The surface that this nanobody covers on its target, a DUF6883 domain-containing protein, is part helix and part loop. The helix presents isoleucines beside charged side chains, and the loops add aromatic rings, acidic groups and exposed backbone. All structures here are predictions, and every effect on binding is calculated from them, not measured.

Target sequence: MNINFLPNADKAQVGHEKIIKYLLSESHPDGRAKAVFFIKSGFTVKQWDVLAESLRKHGIIYPVVKTVKSEYGVRYCIEGPIETPNGSNPNIRTVWIVEEGCTKPRLITAYPVRRKE

Starting nanobody: EVQLVESGGGLVQPGRSLTLSCAASGFTVSTNLMGWYRQAPGKQRELVAAIFRDRTRIADSVKGRFTISRDNAKNSIYLQMNSLRPEDTALYYCAAYGGAGLFDYWGQGTQVTVSS

Predicted structure:
């Protein structure tokens, strides 16, 4: 079987608004717990690009653990430690989509997970 | 000033092995994402292997034949290429991820030719 890595991972996109208004936003109703986690890891809104870079590196280097196909495209779940400013480097899942008709992955979300599996 | 200098390319027979080296200066390989790309004639450049901290990634097309490694003391990365095939003929580039969402730094490349 093929080793499963995110296709075109070196061209993957992590949006500024995804970072600012979701992953680091304590006021976002669906993302607040994720924001608390990433802020505790040392990420800041002021240096949003540091989180974006860490997420992109995560998507390039760690293998896919789950793939979900749909009519909108293919979602890829990737698990591994993320490089953090406080050095804790916790295990997270990043979720990416390659939309139907597109070639570049785009980040959907990221959150902590246990290291099993 | 970041410099990446590849070496070790050459002409080899199918089935043989080569080791490519990339020496970096102005840039620390041990803490940054590094990779090897290749570009065959008439094709787009492709990521062959990447290394970041304790993890490596090898492209499916060369899995089981190529490995990537790093020597922190020499600030260098290597690509070990075994069981070479004519389709591995390409210009091989060392690349470093610069944080602008891209691999920003590139060497000039080293040619690998596998003659049938």
């Amino acid at each position: 079987m093929n080793i499963n890595f995110l296709p075109n991972a070196d061209k993957a996109q992590v949006g500024h608004e995804k970072i600012i208004k979701y992953l680091l936003s304590e006021s976002h109703p669906d993302g607040r717990a994720k924001a608390v986690f990433f802020i505790k890891s040392g990420f800041t809104v002021k240096q949003w690009d540091v989180l974006a870079e860490s997420l992109r590196k995560h998507g390039i280097i760690y293998p896919v653990v789950k793939t979900v196909k749909s009519e909108y495209g293919v979602r890829y779940c990737i698990e591994g430690p993320i490089e953090t400013p406080n050095g804790s480097n916790p295990n997270i899942r990043t979720v990416w989509i390659v939309e139907e008709g597109c070639t570049k992955p785009r980040l959907i979300t990221a959150y902590p997970v246990r290291r099993k599996e | 000033e970041v410099q990446l200098v590849e070496s070790g390319g050459g002409l080899v027979q199918p089935g043989r092995s080569l080791t490519l080296s990339c020496a970096a200066s102005g840039f620390t390989v041990s803490t940054n994402l590094m990779g090897w790309y290749r570009q065959a004639p008439g094709k787009q450049r492709e990521l062959v292997a990447a290394i970041f901290r304790d993890r490596t990634r090898i492209a499916d097309s060369v899995k089981g034949r190529f490995t990537i490694s790093r020597d922190n003391a020499k600030n260098s990365i290597y690509l070990q290429m075994n069981s070479l095939r004519p389709e591995d003929t390409a210009l091989y580039y060392c690349a470093a991820y610069g944080g602008a969402g891209l691999f920003d730094y590139w060497g000039q490349g080293t040619q690998v030719t596998v003659s049938s």

Numbering runs sequentially along each chain and follows no antibody scheme. At the start, binder L33, F52 and Y97 lie against the target helix, binder R53 forms a salt bridge with target E83, and binder Y37 and F103 meet target D10.

## Mutant 1: R57N

With R57N in CDR2, computed binding goes up sharply. The arginine rests against target F5 and hydrogen-bonds to the backbone of target L6 and I60. Asparagine bonds to the backbone of target N4 and I60 while nestling against N4, F5 and I61, and binder L47, A50 and A59 also reach target F5. The shorter side chain probably lets the surfaces close while still satisfying backbone groups. R57N is carried forward.

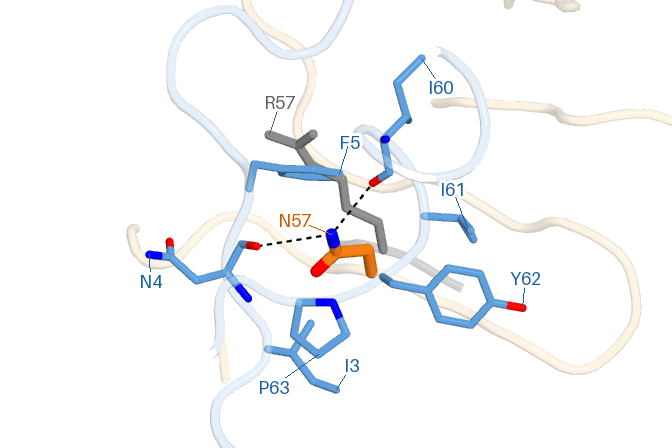
R57N, with the old side chain in gray, the new one in orange, and target residues including N4, F5, I60 and I61 in blue. Dashes in these pictures mark polar contacts in a single prediction; the description keeps to bonds found in a majority of the models.

## Mutant 2: L102G

L102G in CDR3 is favored by the calculation. Leucine only grazes target D10, and glycine has no stable contact, but the backbone of binder G101 gains a hydrogen bond to target E53. A more flexible loop may settle more easily against the helix. This mutant becomes the best design so far.

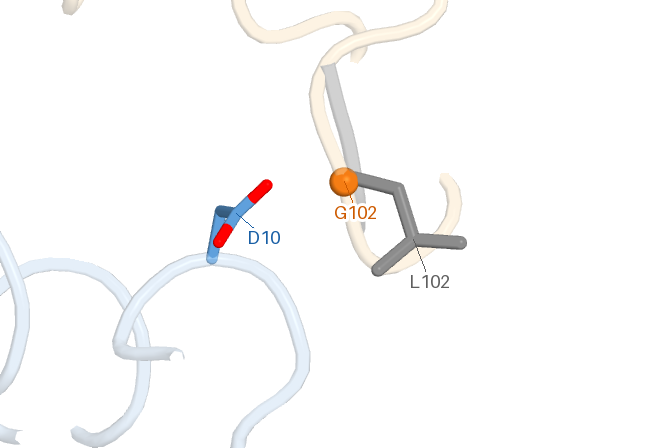
L102G beside target D10.

## Mutant 3: N57L

N57L greatly reduces predicted binding. The nanobody can no longer be placed reliably, so its new contacts are unknown. Leucine is close to asparagine in size but cannot make its side-chain hydrogen bonds to the target backbone, which suggests that polarity matters here.

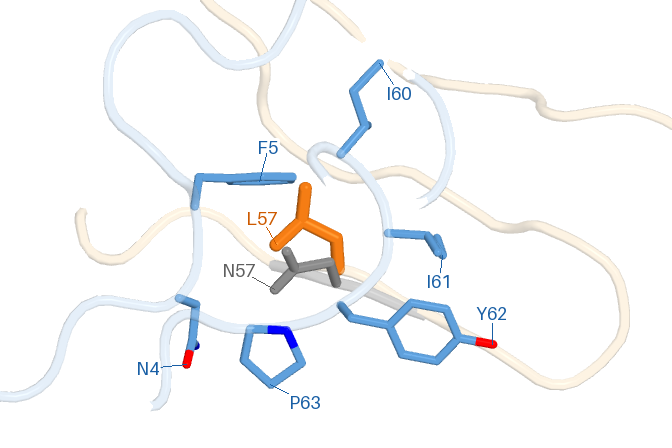
N57L laid onto the earlier design's pose, near target N4, F5, I60 and I61.

## Mutant 4: R55L and Y97F

R55L in CDR2 together with Y97F in CDR3 is strongly disfavored by the calculation. Both positions keep their partners: target Y62 for residue 55, and target E53, K57 and I60 for residue 97. Elsewhere, binder L47 shifts from target F5 to D10, binder A50 leaves target F5, and binder F52 leaves target K57. This lost packing may explain the drop, but neither mutation can be singled out.

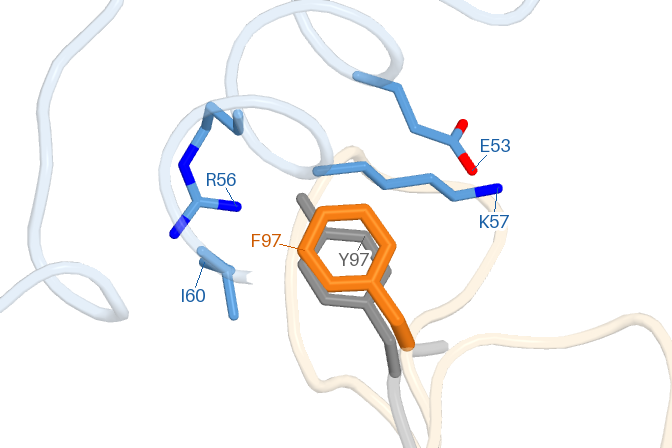
Y97F among target E53, R56, K57 and I60.

## Mutant 5: L33M and N57I

When L33M in CDR1 is paired with N57I, computed binding goes far down. Binder L33 had rested on target K57 and I60, and the mutant has no dependable placement to compare. Isoleucine at 57 lacks the amide, as leucine does, although the methionine may also contribute.

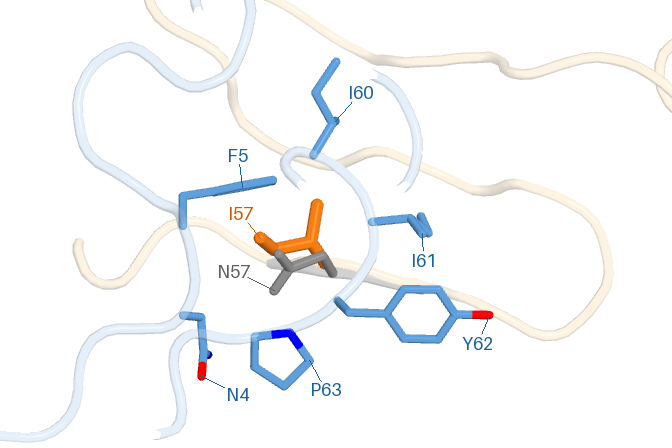
N57I superimposed on the earlier design's pose, with target N4, F5, I60 and I61.

## Mutant 6: Y97I

Predicted binding is reduced by Y97I. Tyrosine lies across target E53, K57 and I60, whereas isoleucine only brushes R56, K57 and I60. Hydrogen bonds from binder Y37 to target D10 and from binder G101 to target E53 also disappear. The shorter, branched side chain seems unable to cover this face of the helix.

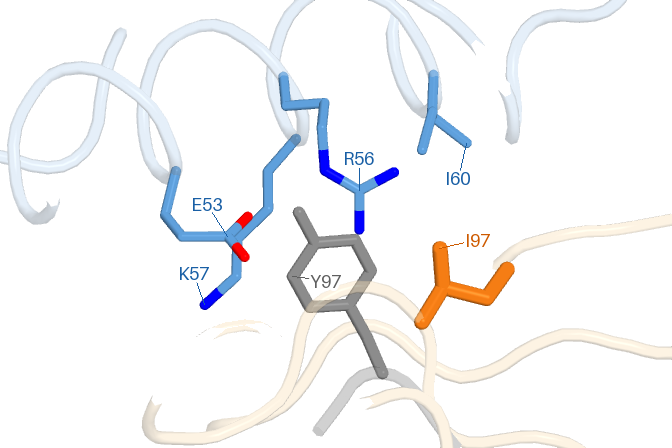
Y97I facing target E53, R56, K57 and I60.

## Mutant 7: Y97L

The calculation disfavors Y97L. Of the ring's partners, leucine keeps only target I60. Binder Y37 and F103 lose target D10, and binder G101 loses target E53. A new hydrogen bond from binder D60 to target N4 and a salt bridge from binder D104 to target R56 apparently do not compensate.

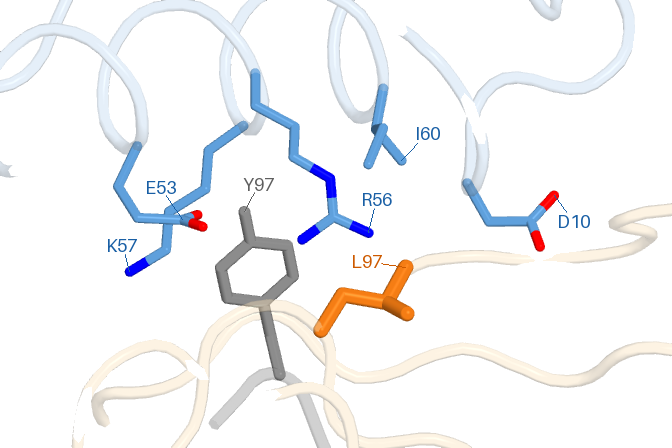
Y97L with target D10, E53, R56, K57 and I60.

## Mutant 8: N57S

Computed binding goes down with N57S. Serine still touches target F5 and I61 and bonds to the backbone of I60, but binder residues 57 and 58 both lose their hydrogen bonds to target N4. Binder L47 and A50 also leave target F5. Being small and polar, serine appears to do part of asparagine's job, which fits a milder penalty than leucine's.

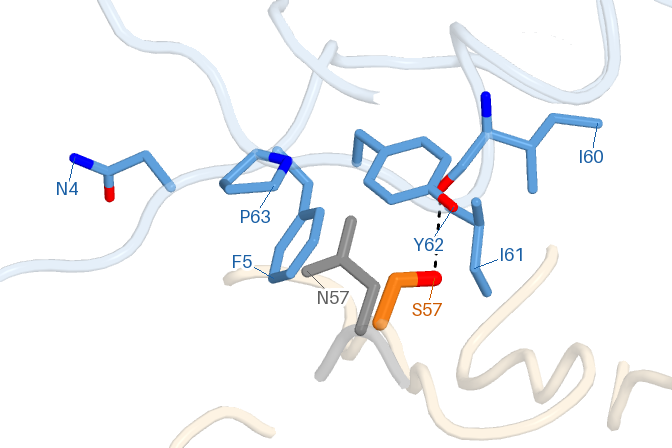
N57S near target N4, F5, I60 and I61.

## Mutant 9: R55N and A100G

Combining R55N with A100G in CDR3 improves predicted binding. Asparagine keeps the arginine's contact with target Y62 and adds a hydrogen bond to it. Glycine gives up alanine's faint touch on target E53, and binder G101 loses its bond to that residue. The bond to Y62 is a plausible cause, but the mutations are not tested separately. Both enter the best design so far.

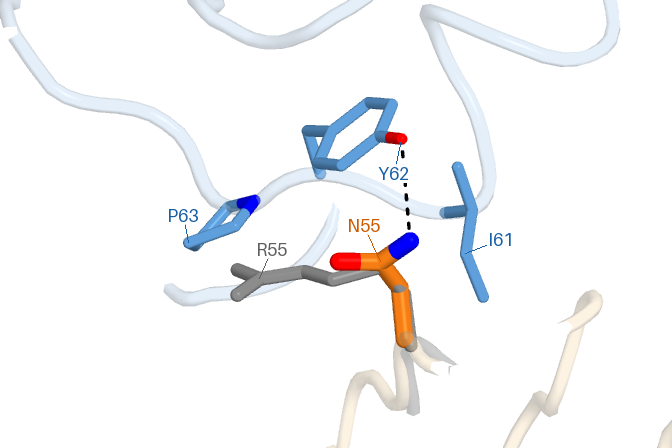
R55N beside target I61, Y62 and P63.

## Mutant 10: F52Q

F52Q in CDR2 leaves predicted binding essentially unchanged. Phenylalanine leans on target K57 and I61, while glutamine keeps I61 and hydrogen-bonds to target E83. Binder L33 and N55 also reach target I61, and binder N57 bonds to the backbone of target Y62. These gains seem to balance the missing ring, and F52 is retained.

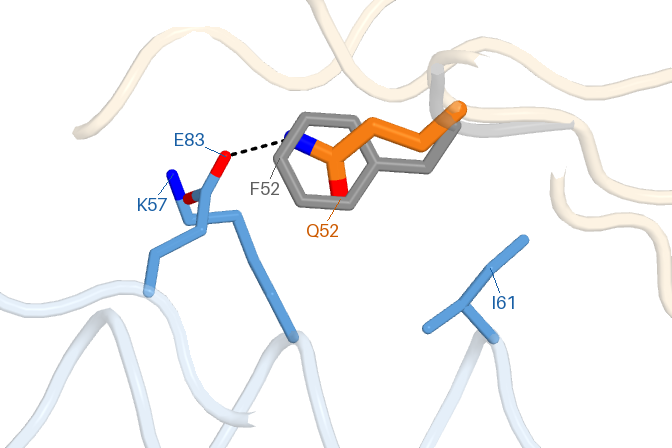
F52Q with target K57, I61 and E83.

## Mutant 11: Y97I and F103L

The CDR3 pair Y97I and F103L is disfavored by the calculation. In the best design so far, binder Y97 both covers the helix and hydrogen-bonds to target E53, but isoleucine merely skims target I60. Leucine at 103 loses phenylalanine's contact with target D10. Either loss could contribute.

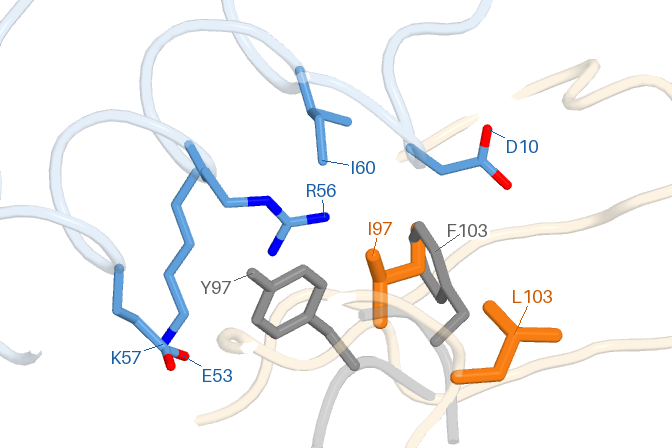
Y97I and F103L with target D10, E53, R56, K57 and I60.

## Mutant 12: N57R and F103G

With N57R and F103G, computed binding goes down steeply, and no trustworthy arrangement of the complex emerges. Arginine reverses the first mutation, and glycine removes the ring that meets target D10. Their shares of the loss cannot be separated.

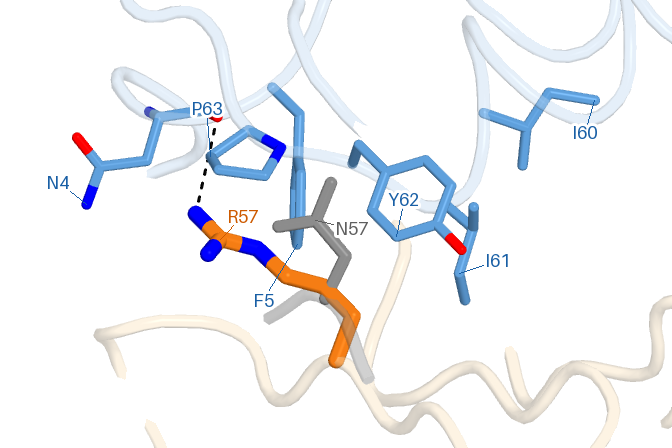
N57R near target N4, F5, I60 and I61.

## Mutant 13: Y97L

Y97L, now in a binder carrying N55 and G100, reduces predicted binding. Leucine touches only target K57, giving up I60 and the hydrogen bond to E53. Binder D60 gains a hydrogen bond to target N4, which again seems a poor exchange for the tyrosine.

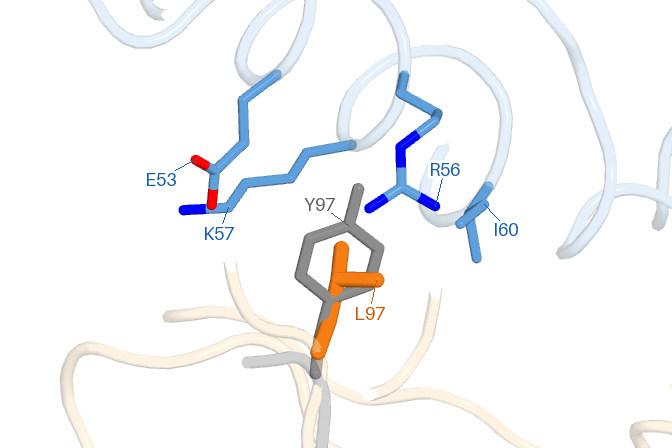
Y97L against target E53, R56, K57 and I60.

## Mutant 14: N57F

N57F is heavily disfavored by the calculation. The nanobody adopts a different pose, with the ring against target Y62 and P63 and without asparagine's bonds to the target backbone. The original site probably cannot accommodate a bulky nonpolar group.

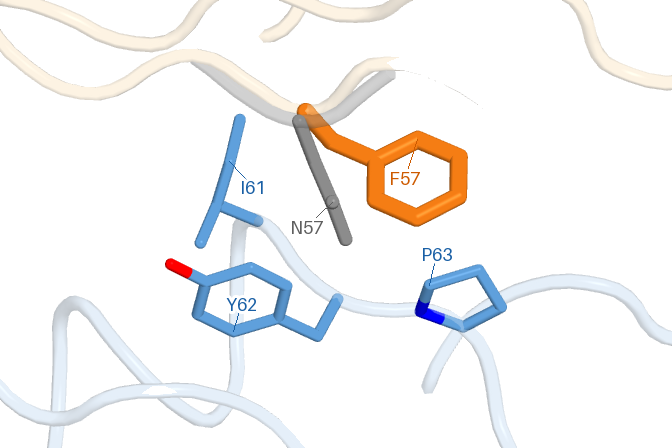
N57F with the old binder laid onto the new pose, near target I61, Y62 and P63.

## Mutant 15: N32S and Y97L

Computed binding goes down when N32S in CDR1 accompanies Y97L. Binder residue 32 has no lasting target contact in either form. Leucine at 97 replaces tyrosine's broad contact with a light touch on target R56 and I60, and its results alone make it the likelier cause.

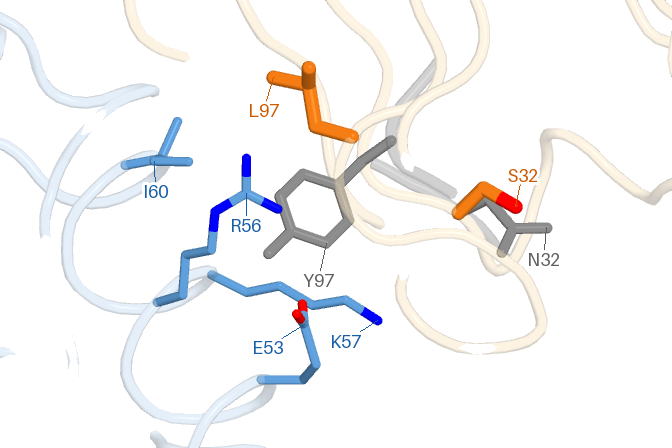
Y97L and N32S with target E53, R56, K57 and I60.

## Mutant 16: F103L

On its own, F103L reduces predicted binding. Leucine still meets target D10, so the local contact does not explain the result. The cost may be indirect: binder D60 loses its bond to the backbone of target N4, and binder R45 comes near target K11, another positive charge.

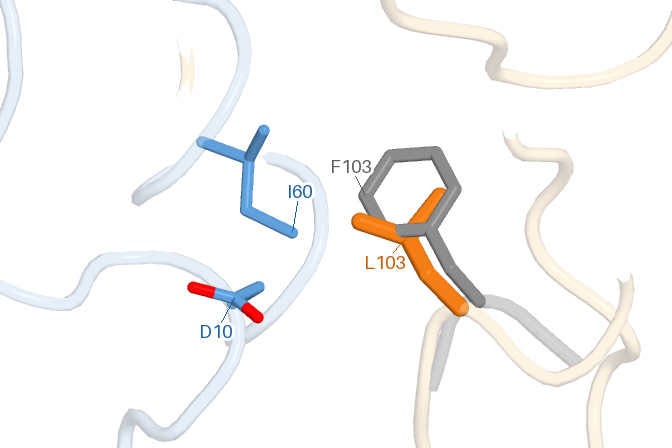
F103L with target D10 and I60.

## Mutant 17: A50K and R53K

Predicted binding is greatly reduced by A50K and R53K in CDR2, and the nanobody's position becomes uncertain. Binder A50 had sat against target F5, where a long, charged lysine would probably fit poorly. Lysine at 53 could in principle keep the salt bridge to target E83, but neither mutation is tested alone.

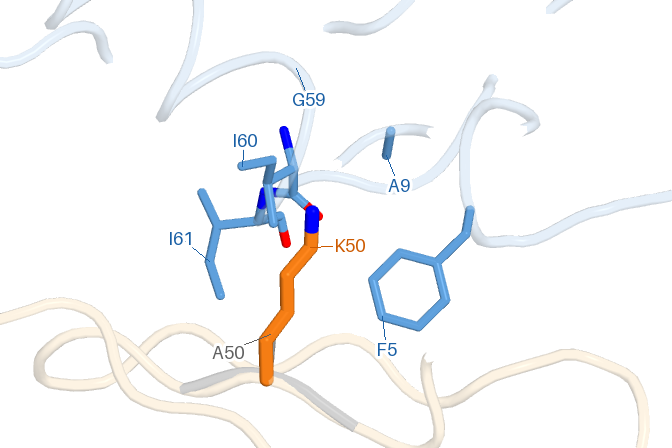
A50K overlaid on the earlier design's pose, with target F5, A9, G59, I60 and I61.

## What the predictions favor

The best design overall is mutant 9, which carries R55N, R57N, A100G and L102G. Its predicted binding is far better than that of the starting nanobody, and its interface is modelled with confidence.

Final sequence: EVQLVESGGGLVQPGRSLTLSCAASGFTVSTNLMGWYRQAPGKQRELVAAIFRDNTNIADSVKGRFTISRDNAKNSIYLQMNSLRPEDTALYYCAAYGGGGGFDYWGQGTQVTVSS

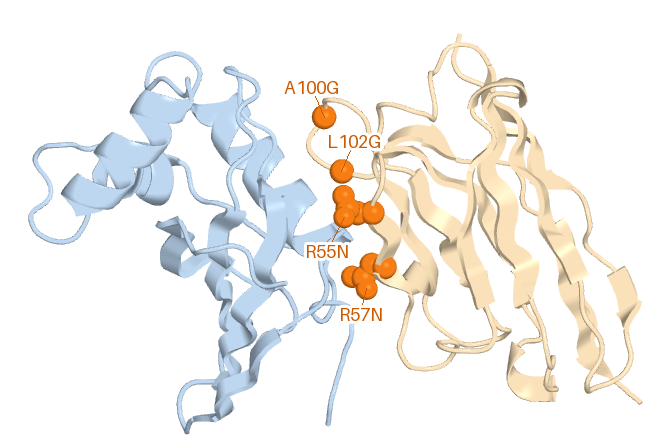
The whole final complex, with the target in pale blue, the binder in pale orange and the side chains that differ from the start as orange spheres.

Above all, the predictions favor asparagine at binder position 57, a compact amide that links the backbones of target N4 and I60. Around it, the nonpolar binder residues L47, A50 and A59 gather on target F5. The predictions also favor tyrosine at binder 97 to span target E53, K57 and I60, and phenylalanine at binder 103, which joins binder Y37 at target D10.

Elsewhere in the binder, glycine is preferred to leucine at 102, and N55 and G100 are favored as a pair. Position 52 accepts phenylalanine or glutamine, next to the R53 salt bridge with target E83. The calculation argues against large or nonpolar side chains at 57, where even serine falls short, and against aliphatic replacements for the rings at 97 and 103. More tentatively, it argues against a long, charged side chain at 50.